# A minibinder for the SUEL-type lectin domain of beta-galactosidase 13

The target was the SUEL-type lectin domain of beta-galactosidase 13 from *Arabidopsis thaliana*.

Target sequence: DDVHLTANLKCSGTKKISAVEFASFGNPNGTCGNFTLGSCNAPVSKKVVEKYCLGKAECVIPVNKSTFEQDKKDSCPKVEKKLAVQVKCG

Starting binder: GLSLAEMLDLLLQFDGVVMAMVELSDGTIRVKAPSSEKKKKKKKIKAAGSEGLQKLLDEIKRENPNVRKITIRFKN

Backbone model:
């Protein structure tokens, strides 16, 4: 594809990302006002997002399998994947 | 009504949208973005136009007074 999709996060003002409260690469759901895990979730999702973002004012996370499924085991290969992230700026 | 998370999903259904993000007044940021998985058949293209997008943005702000900022990124 001619586009490299990313999730671009930036805290307002002088704040930095102080916590990653939720992260899921797979089919996360969004009910009851918060993100929830779906049937498909890359288990390293939160650690990956923390690596890119924690302590930073802004971060750019590549949203692809190579970033989130590093061991090439894709337990849900037919699932359309997306990334959902919740962070706290502080 | 729809939850804020469901509203982010709706924003992503608009043609060309590649990231939807909200910043809340308490400093929380929620973002959703599609995968770079290429070349599959398009799931669905909602041809709602700019009026539909603006209506959804207005509804999000009206229904969620704690939303400070909504950021949408479009495919170039």
């Amino acid at each position: 594809d001619d586009v490299h999709l990313t999730a671009n996060l930036k805290c307002s003002g002088t704040k930095k990302i102080s916590a990653v409260e939720f992260a899921s690469f797979g089919n996360p759901n969004g009910t009851c006002g918060n993100f929830t895990l779906g049937s498909c979730n890359a288990p390293v999702s939160k650690k990956v997002v923390e690596k890119y973002c924690l302590g930073k004012a802004e971060c750019v996370i590549p949203v692809n399998k190579s970033t989130f499924e590093q061991d090439k085991k894709d337990s849900c290969p037919k699932v359309e994947k997306k990334l959902a992230v919740q962070v706290k700026c502080g | 009504g729809l939850s804020l998370a469901e509203m982010l999903d709706l924003l992503l259904q608009f043609d060309g949208v590649v990231m939807a993000m909200v910043e809340l007044s308490d400093g929380t940021i929620r973002v959703k973005a599609p995968s770079s998985e290429k070349k599959k058949k398009k799931k669905k293209i909602k041809a709602a136009g700019s009026e539909g997008l603006q209506k959804l943005l207005d509804e999000i702000k009206r229904e969620n007074p704690n939303v400070r900022k909504i950021t949408i990124r479009f495919k170039n």

All structures and binding outcomes described here were computed predictions, not measurements.

## 1. Glu23→Ser and Asp26→Tyr

Glu23→Ser with Asp26→Tyr was expected to weaken binding greatly, so the starting binder remained the running best. Glu23, on the binder's first strand, had hydrogen-bonded to target Ser12, and Asp26, in the following loop, had formed a salt bridge with target Lys88. Without these carboxylates the mutant could not be placed reliably, and neither substitution could be blamed alone.

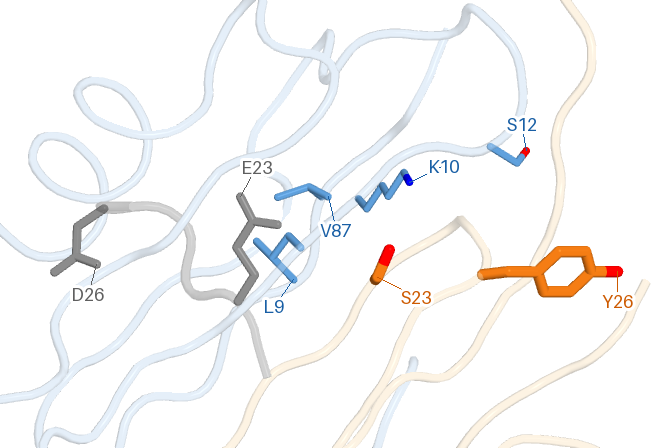
Glu23→Ser and Asp26→Tyr near target Lys10 and Ser12, with the old binder overlaid on the new pose (old side chains gray, new orange, target residues blue). The close-ups each come from a single predicted structure, whose polar contacts are dashed; a bond that most other predictions lack is treated as absent in the text.

## 2. Glu23→Leu, Pro34→Tyr, Ser35→Glu and Lys75→His

Under Glu23→Leu, Pro34→Tyr, Ser35→Glu and Lys75→His, predicted affinity held steady, and the mutant was set aside. Binder Leu23 could not hydrogen-bond to target Ser12, but loop residues Tyr34 and His75 bonded to the target backbone at Thr31 and His4. The binder also shifted, separating its Ala5 from target Phe35, so gains may have offset losses.

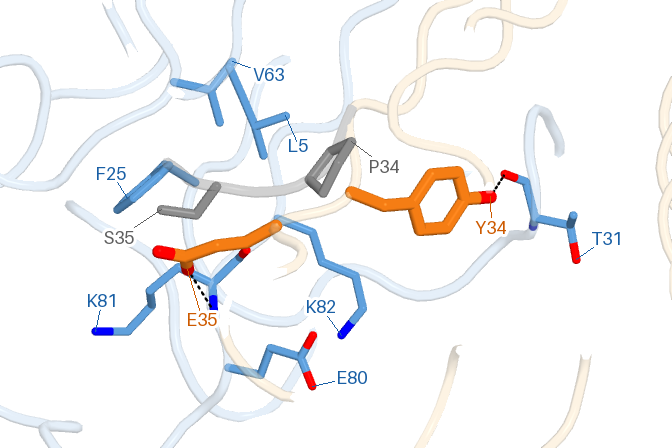
Ser35→Glu and Pro34→Tyr with target Leu5, Thr31, Lys81 and Lys82.

## 3. Ser3→Leu and Lys43→His

Where Ser3→Leu and Lys43→His were made, modelled affinity was preserved, and neither was kept. Near the binder's N-terminus, Leu3 exchanged serine's hydrogen bond to the backbone of target Gly30 for packing against target Thr31 and Cys32, apparently an even trade. Binder position 43 made no lasting contact in either form.

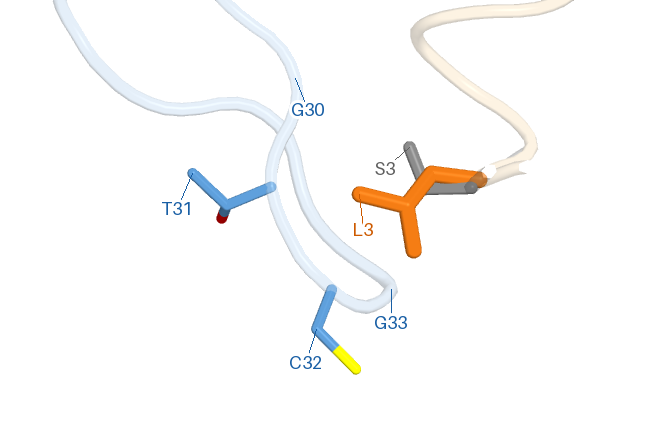
Ser3→Leu beside target Gly30, Thr31 and Cys32.

## 4. Glu23→Ile and Ile29→Lys

Glu23→Ile with Ile29→Lys was expected to leave binding as it was, and the running best stood. Binder Ile23 lost contact with target Ser12. On the binder's second strand, Lys29 retained the backbone pairing with target Val87 and added a bond to the backbone of target Lys10. Lysine's long aliphatic stem, resting on target Cys89, may have partly replaced isoleucine.

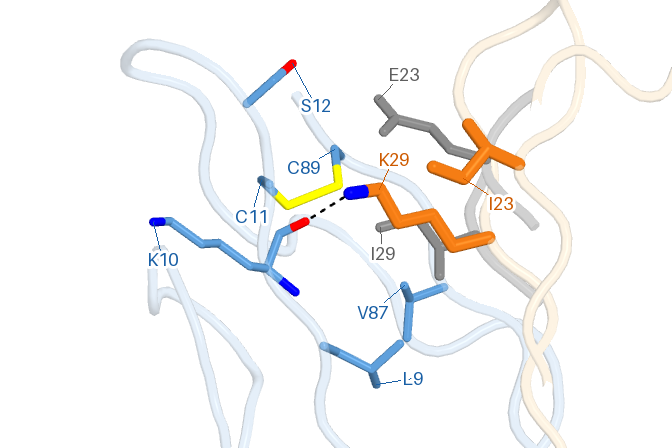
Ile29→Lys and Glu23→Ile with target Lys10, Ser12, Val87 and Cys89.

## 5. Val31→Leu and Ser35→Leu

Under Val31→Leu and Ser35→Leu, computed affinity hardly moved, and both were dropped. Binder Leu31, like valine, paired with the backbone of target Val85 and touched target Leu9. Binder Leu35 reached target Asn64 and Lys65 but lost the backbone bond to Lys81, perhaps cancelling the benefit of broader packing.

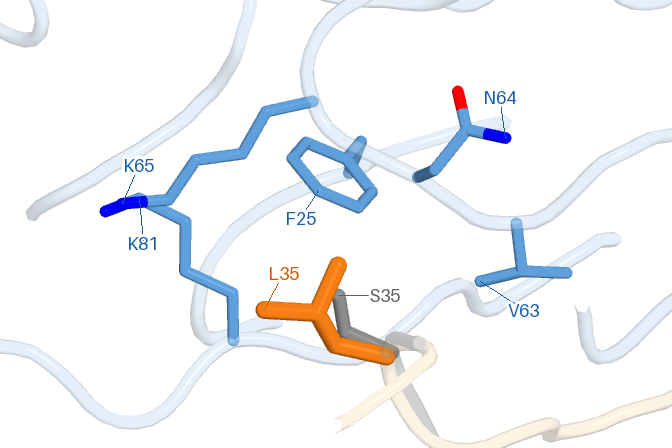
Ser35→Leu among target Phe25, Asn64, Lys65 and Lys81.

## 6. Ser3→Leu and Arg30→His

Where Ser3→Leu and Arg30→His were made, predicted affinity was maintained, leaving the running best unchanged. On the binder's second strand, His30 lost arginine's hydrogen bond to target Asn34 but kept those to Gly33 and Gln86, along with packing against Phe35. The ring seemed an adequate substitute, while binder Leu3 found no stable partner.

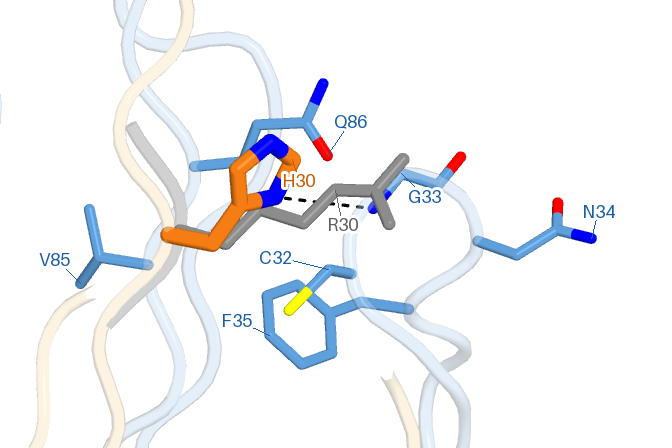
Arg30→His with target Gly33, Asn34, Phe35 and Gln86.

## 7. Arg30→Lys and Lys38→Leu

Arg30→Lys with Lys38→Leu was expected to improve binding slightly, and this mutant became the running best. Binder Lys30 still lay against target Phe35 and Gln86, although its hydrogen bonds to Asn34 and Gln86 were gone, suggesting that they were dispensable. Leu38, in the binder's second helix, only grazed target Glu80. Neither site clearly explained the gain.

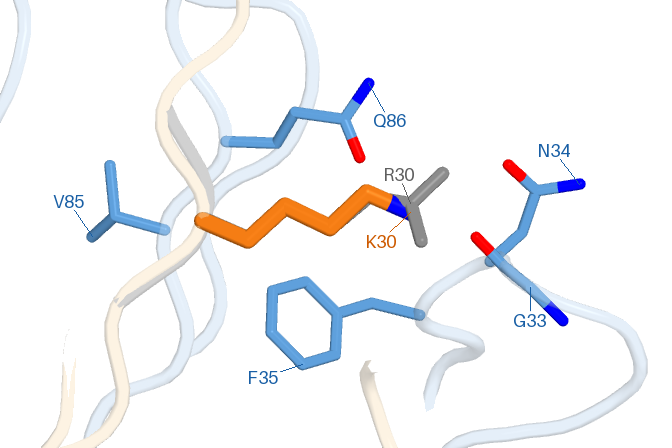
Arg30→Lys with target Gly33, Phe35 and Gln86.

## 8. Ala33→Ser and Ser36→Glu

Under Ala33→Ser and Ser36→Glu, predicted affinity went down, and mutant 7 remained the running best. Ser33, ending the binder's second strand, kept the backbone pairing with target Leu83. Glu36, starting its second helix, added hydrogen bonds to target His4 and Asn64. Elsewhere, binder Leu8 and Met21 lost contact with target Phe35 and Leu9, a hydrophobic loss that may have outweighed the polar gains.

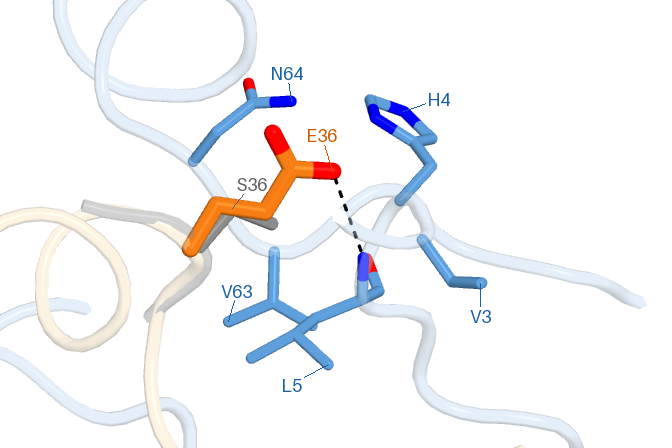
Ser36→Glu beside target His4, Leu5, Val63 and Asn64.

## 9. Ala5→Pro, Lys30→Leu, Lys32→Met and Ser36→Glu

Where Ala5→Pro, Lys30→Leu, Lys32→Met and Ser36→Glu were made, modelled affinity climbed, and all four were carried forward. Pro5, in the binder's first helix, extended alanine's contacts to target Gly33 and Asn34, and joined binder Leu30 and Met32 around target Phe35. Binder Lys32 had held a positive charge near target Lys82, whereas neutral methionine packed against that residue. Binder Glu36 lay against target His4, Leu5 and Asn64.

Relief of repulsion and a more hydrophobic setting for the aromatic ring were plausible causes, although no substitution was tested alone.

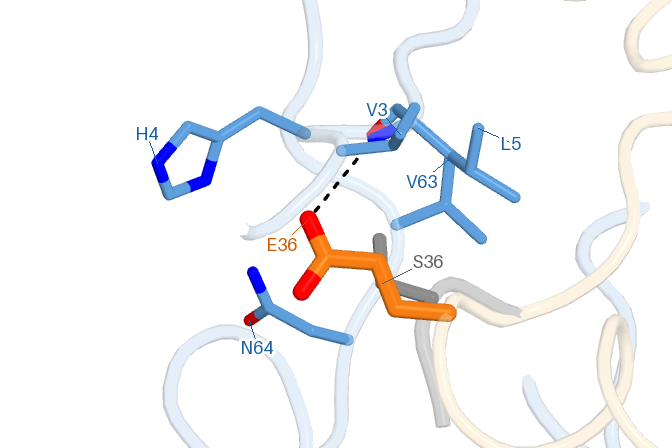
Ser36→Glu with target His4, Leu5 and Asn64.

## 10. Leu30→Arg and Glu36→Ser

Leu30→Arg with Glu36→Ser was expected to leave binding unchanged, so mutant 9 was retained. Both restored starting residues. Binder Arg30 recovered hydrogen bonds to target Gly33, Asn34 and Gln86, while Ser36, like glutamate, bonded to the target backbone at Leu5 and Val63. This tolerance pointed indirectly to binder Pro5, Met32 or both as the source of the preceding gain.

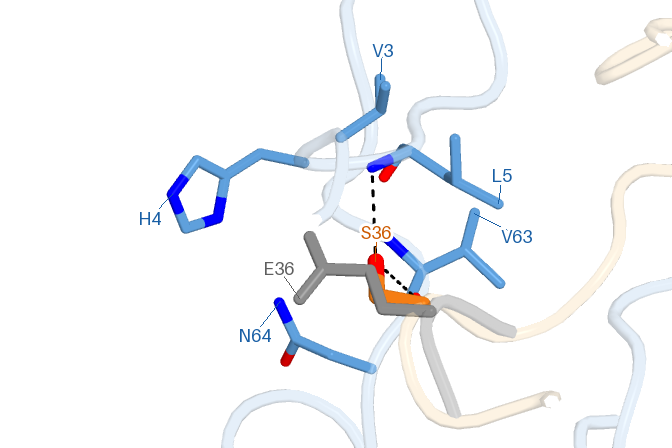
Glu36→Ser beside target Leu5 and Val63.

## 11. Glu6→Ser, Asp26→Ile, Thr28→Ala and Leu38→Trp

Under Glu6→Ser, Asp26→Ile, Thr28→Ala and Leu38→Trp, computed affinity fell sharply, and the mutant was discarded. No dependable binding arrangement emerged. Previously, binder Glu6 had touched target Gly30 and Thr31, while binder Asp26, Thr28 and Leu38 had met target Lys88, Gln86 and Glu80, respectively.

As in mutant 1, a bulky residue had replaced Asp26. Its salt bridge had vanished harmlessly in other mutants, so aspartate may instead have supported the shape of the binder's loop, though the accompanying substitutions left this uncertain.

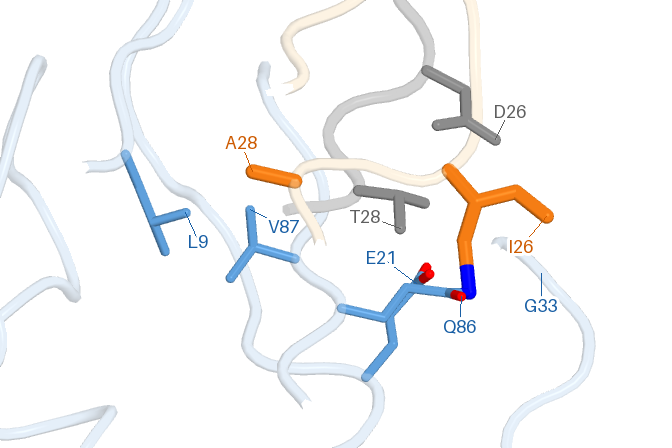
Thr28→Ala and Asp26→Ile near target Gln86 and Val87, with the old binder overlaid on the new pose.

## 12. Pro5→Ala, Met32→Leu, Ala33→Thr and Glu36→Thr

Where Pro5→Ala, Met32→Leu, Ala33→Thr and Glu36→Thr were made, predicted affinity slipped, and none was kept. Binder Leu32 preserved methionine's partners, but Ala5 no longer reached target Gly33, and binder Thr36 lost the hydrogen bonds to target Leu5 and Val63. Branched Thr33 met target Ala7 while its strand lost packing against target Val85 and Val87. Any of these changes could have contributed.

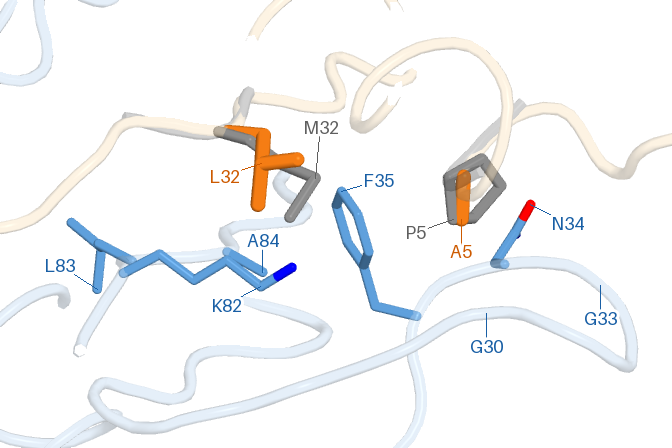
Pro5→Ala and Met32→Leu with target Gly33, Phe35, Lys82 and Ala84.

## 13. Leu30→Tyr and Ala33→Val

Leu30→Tyr with Ala33→Val was expected to weaken binding, and mutant 9 stood. Binder Tyr30 kept leucine's partners, while Val33 pressed against target Thr6, Ala7 and Val63. The neighbouring binder Met32 lost contact with target Ala84. Together with the threonine result, this hinted that a β-branched side chain at position 33 crowded the paired strands.

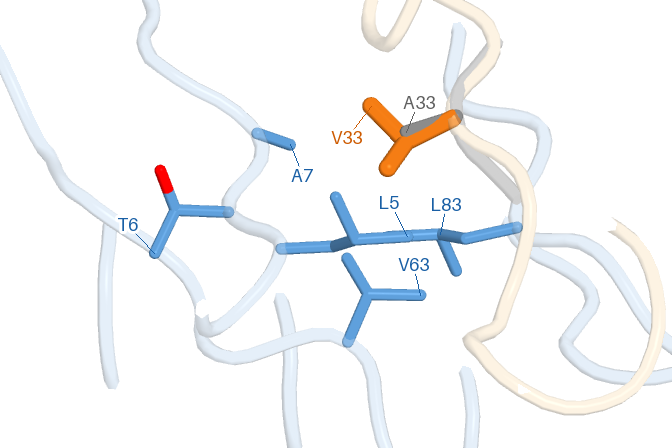
Ala33→Val among target Thr6, Ala7, Val63 and Leu83.

## 14. Ala33→Ser and Lys39→Ala

Under Ala33→Ser and Lys39→Ala, modelled affinity went up slightly, giving a new running best. Small, unbranched Ser33 maintained the binder's backbone bond to target Leu83. In the binder's second helix, Ala39 only brushed target Val3 and Leu5, where lysine had packed against the latter. The contacts did not explain the gain, and Ser33 had also appeared in mutant 8, so its value may have depended on context.

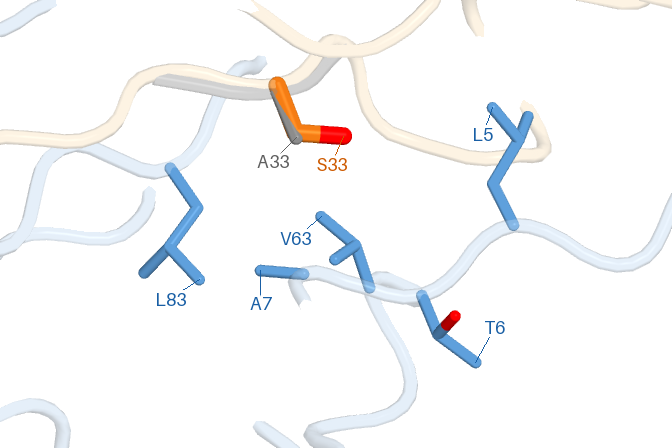
Ala33→Ser with target Ala7, Val63 and Leu83.

## 15. Val31→Ala and Lys42→Arg

Where Val31→Ala and Lys42→Arg were made, computed affinity was preserved, and the pair was not adopted. Binder Ala31 kept its backbone bond to target Val85 but gave up packing against Val85 and Leu9. Binder Met21 now touched target Leu9, possibly compensating. Loop position 42 of the binder had no persistent contact before or after.

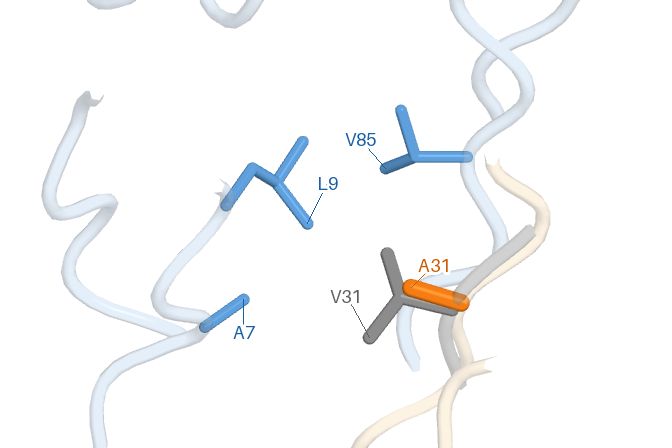
Val31→Ala facing target Ala7, Leu9 and Val85.

## 16. Met19→Phe and Ala48→Ser

Met19→Phe with Ala48→Ser was expected to leave binding much the same, and mutant 14 remained the running best. On the binder's first strand, Met19 had touched target Ala7 and Asn8, whereas phenylalanine met only Ala7, apparently making little use of its ring. Binder position 48 stayed out of the interface.

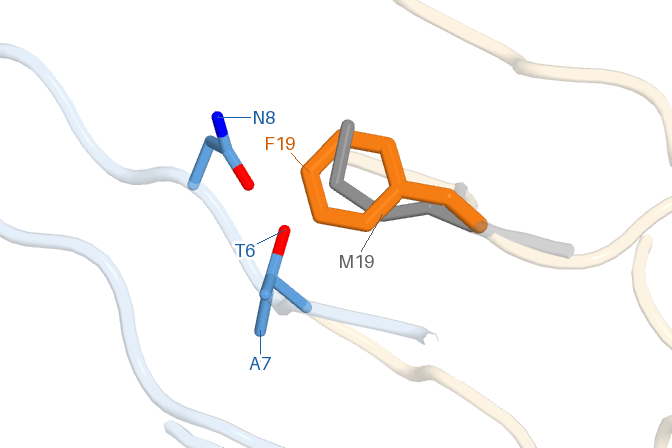
Met19→Phe beside target Thr6, Ala7 and Asn8.

## 17. Met19→Phe and Val31→Ala

Under Met19→Phe and Val31→Ala together, predicted affinity rose slightly, and this mutant became the running best. Binder Phe19 now spanned target Ala7, Asn8 and Leu9, and binder Met21 also reached Leu9. Binder Ala31 retained its pairing with target Val85, although binder Ser35 lost its hydrogen bonds to target Lys81.

Neither substitution had helped in its earlier combination. Trimming valine may have made room for the rigid ring on the neighbouring strand to reach target Leu9.

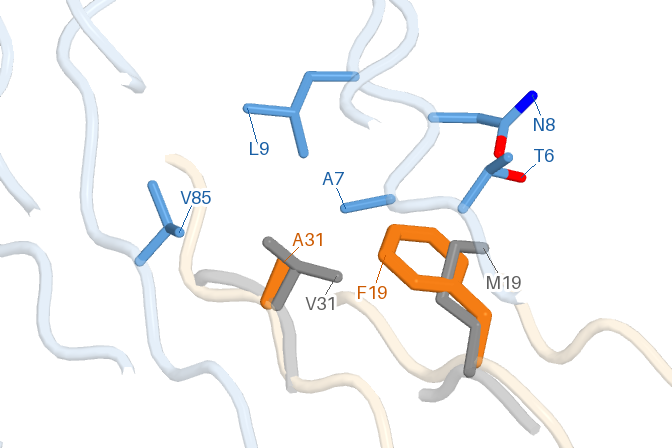
Val31→Ala and Met19→Phe with target Ala7, Asn8, Leu9 and Val85.

## 18. Leu30→Glu and Ser35→Tyr

Where Leu30→Glu and Ser35→Tyr were made, modelled affinity declined, and both were rejected. Binder Tyr35 gained packing against target Phe25, Asn64 and Lys65 and restored the backbone bond to Lys81. Binder Glu30 still touched target Phe35 and Gln86. Desolvating a carboxylate beside the aromatic ring may have been costly, but a penalty from tyrosine could not be excluded.

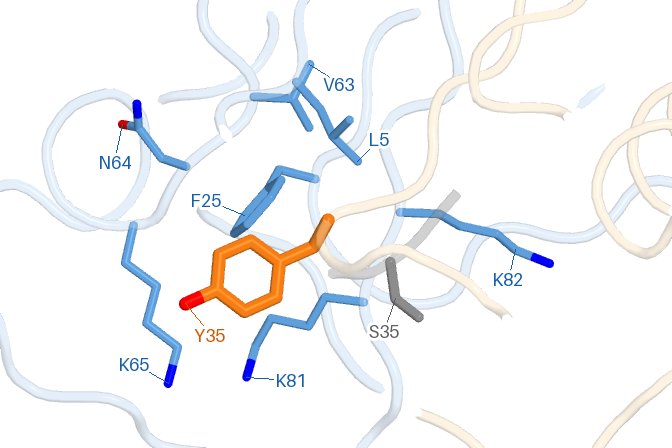
Ser35→Tyr among target Phe25, Asn64, Lys65 and Lys81.

## 19. Lys40→Arg and Glu51→Lys

Lys40→Arg with Glu51→Lys was expected to leave binding as it was, and neither was adopted. Arg40, in the binder's second helix, conserved the positive charge and the contact with target Val3, and bonded to the backbone of target Asp1. A bond to a chain end, often mobile, may have been worth little. Position 51, in the binder's third helix, had no stable target partner.

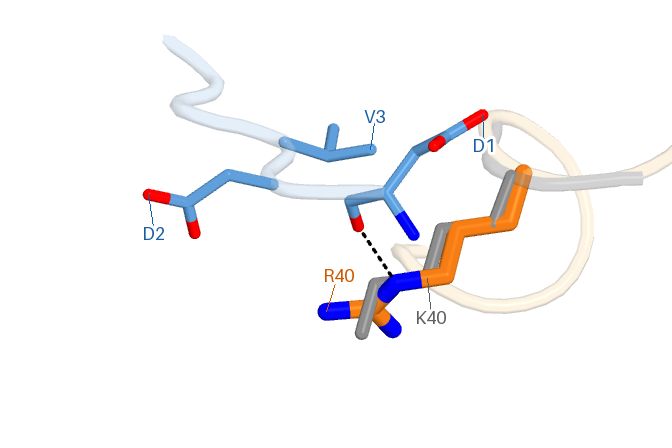
Lys40→Arg beside target Asp1, Asp2 and Val3.

## What the target wants from a binder

The best design overall was mutant 17, predicted to bind far better than the starting binder, with a confidently modelled interface. It carried Ala5→Pro, Met19→Phe, Arg30→Leu, Val31→Ala, Lys32→Met, Ala33→Ser, Ser36→Glu, Lys38→Leu and Lys39→Ala.

Final binder: GLSLPEMLDLLLQFDGVVFAMVELSDGTILAMSPSEELAKKKKKIKAAGSEGLQKLLDEIKRENPNVRKITIRFKN

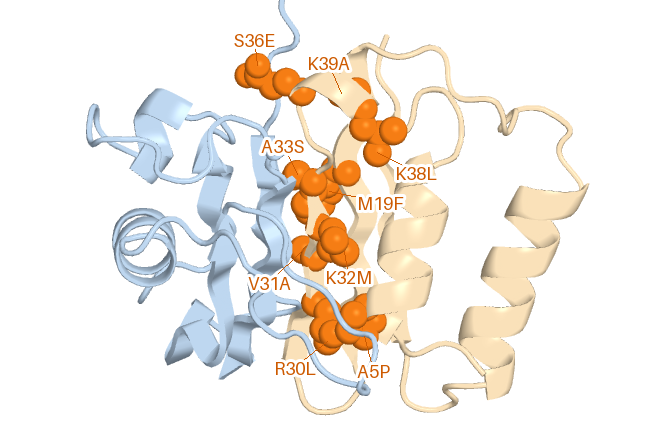
The final complex, with the target pale blue, the binder pale orange and side chains differing from the start as orange spheres.

The predictions favored an interface built on strand pairing, with the backbones of binder positions 27, 29, 31 and 33 bonded to target Cys89, Val87, Val85 and Leu83. Beside this strand, they favored nonpolar cover for target Phe35 from binder Pro5, Leu30 and Met32, although position 30 also accepted arginine, lysine or histidine. Target Lys82 was suited by a neutral side chain at binder position 32 and a salt bridge from binder Asp9. Over target Ala7 to Leu9, a large binder Phe19 with a small Ala31 gave a slight predicted advantage.

Small residues, alanine or serine, were preferred at binder position 33. The features to avoid, each inferred from mutants with several substitutions, were β-branching at that position, bulky replacements for binder Asp26, a positive charge facing target Lys82, and binder Glu30 combined with Tyr35.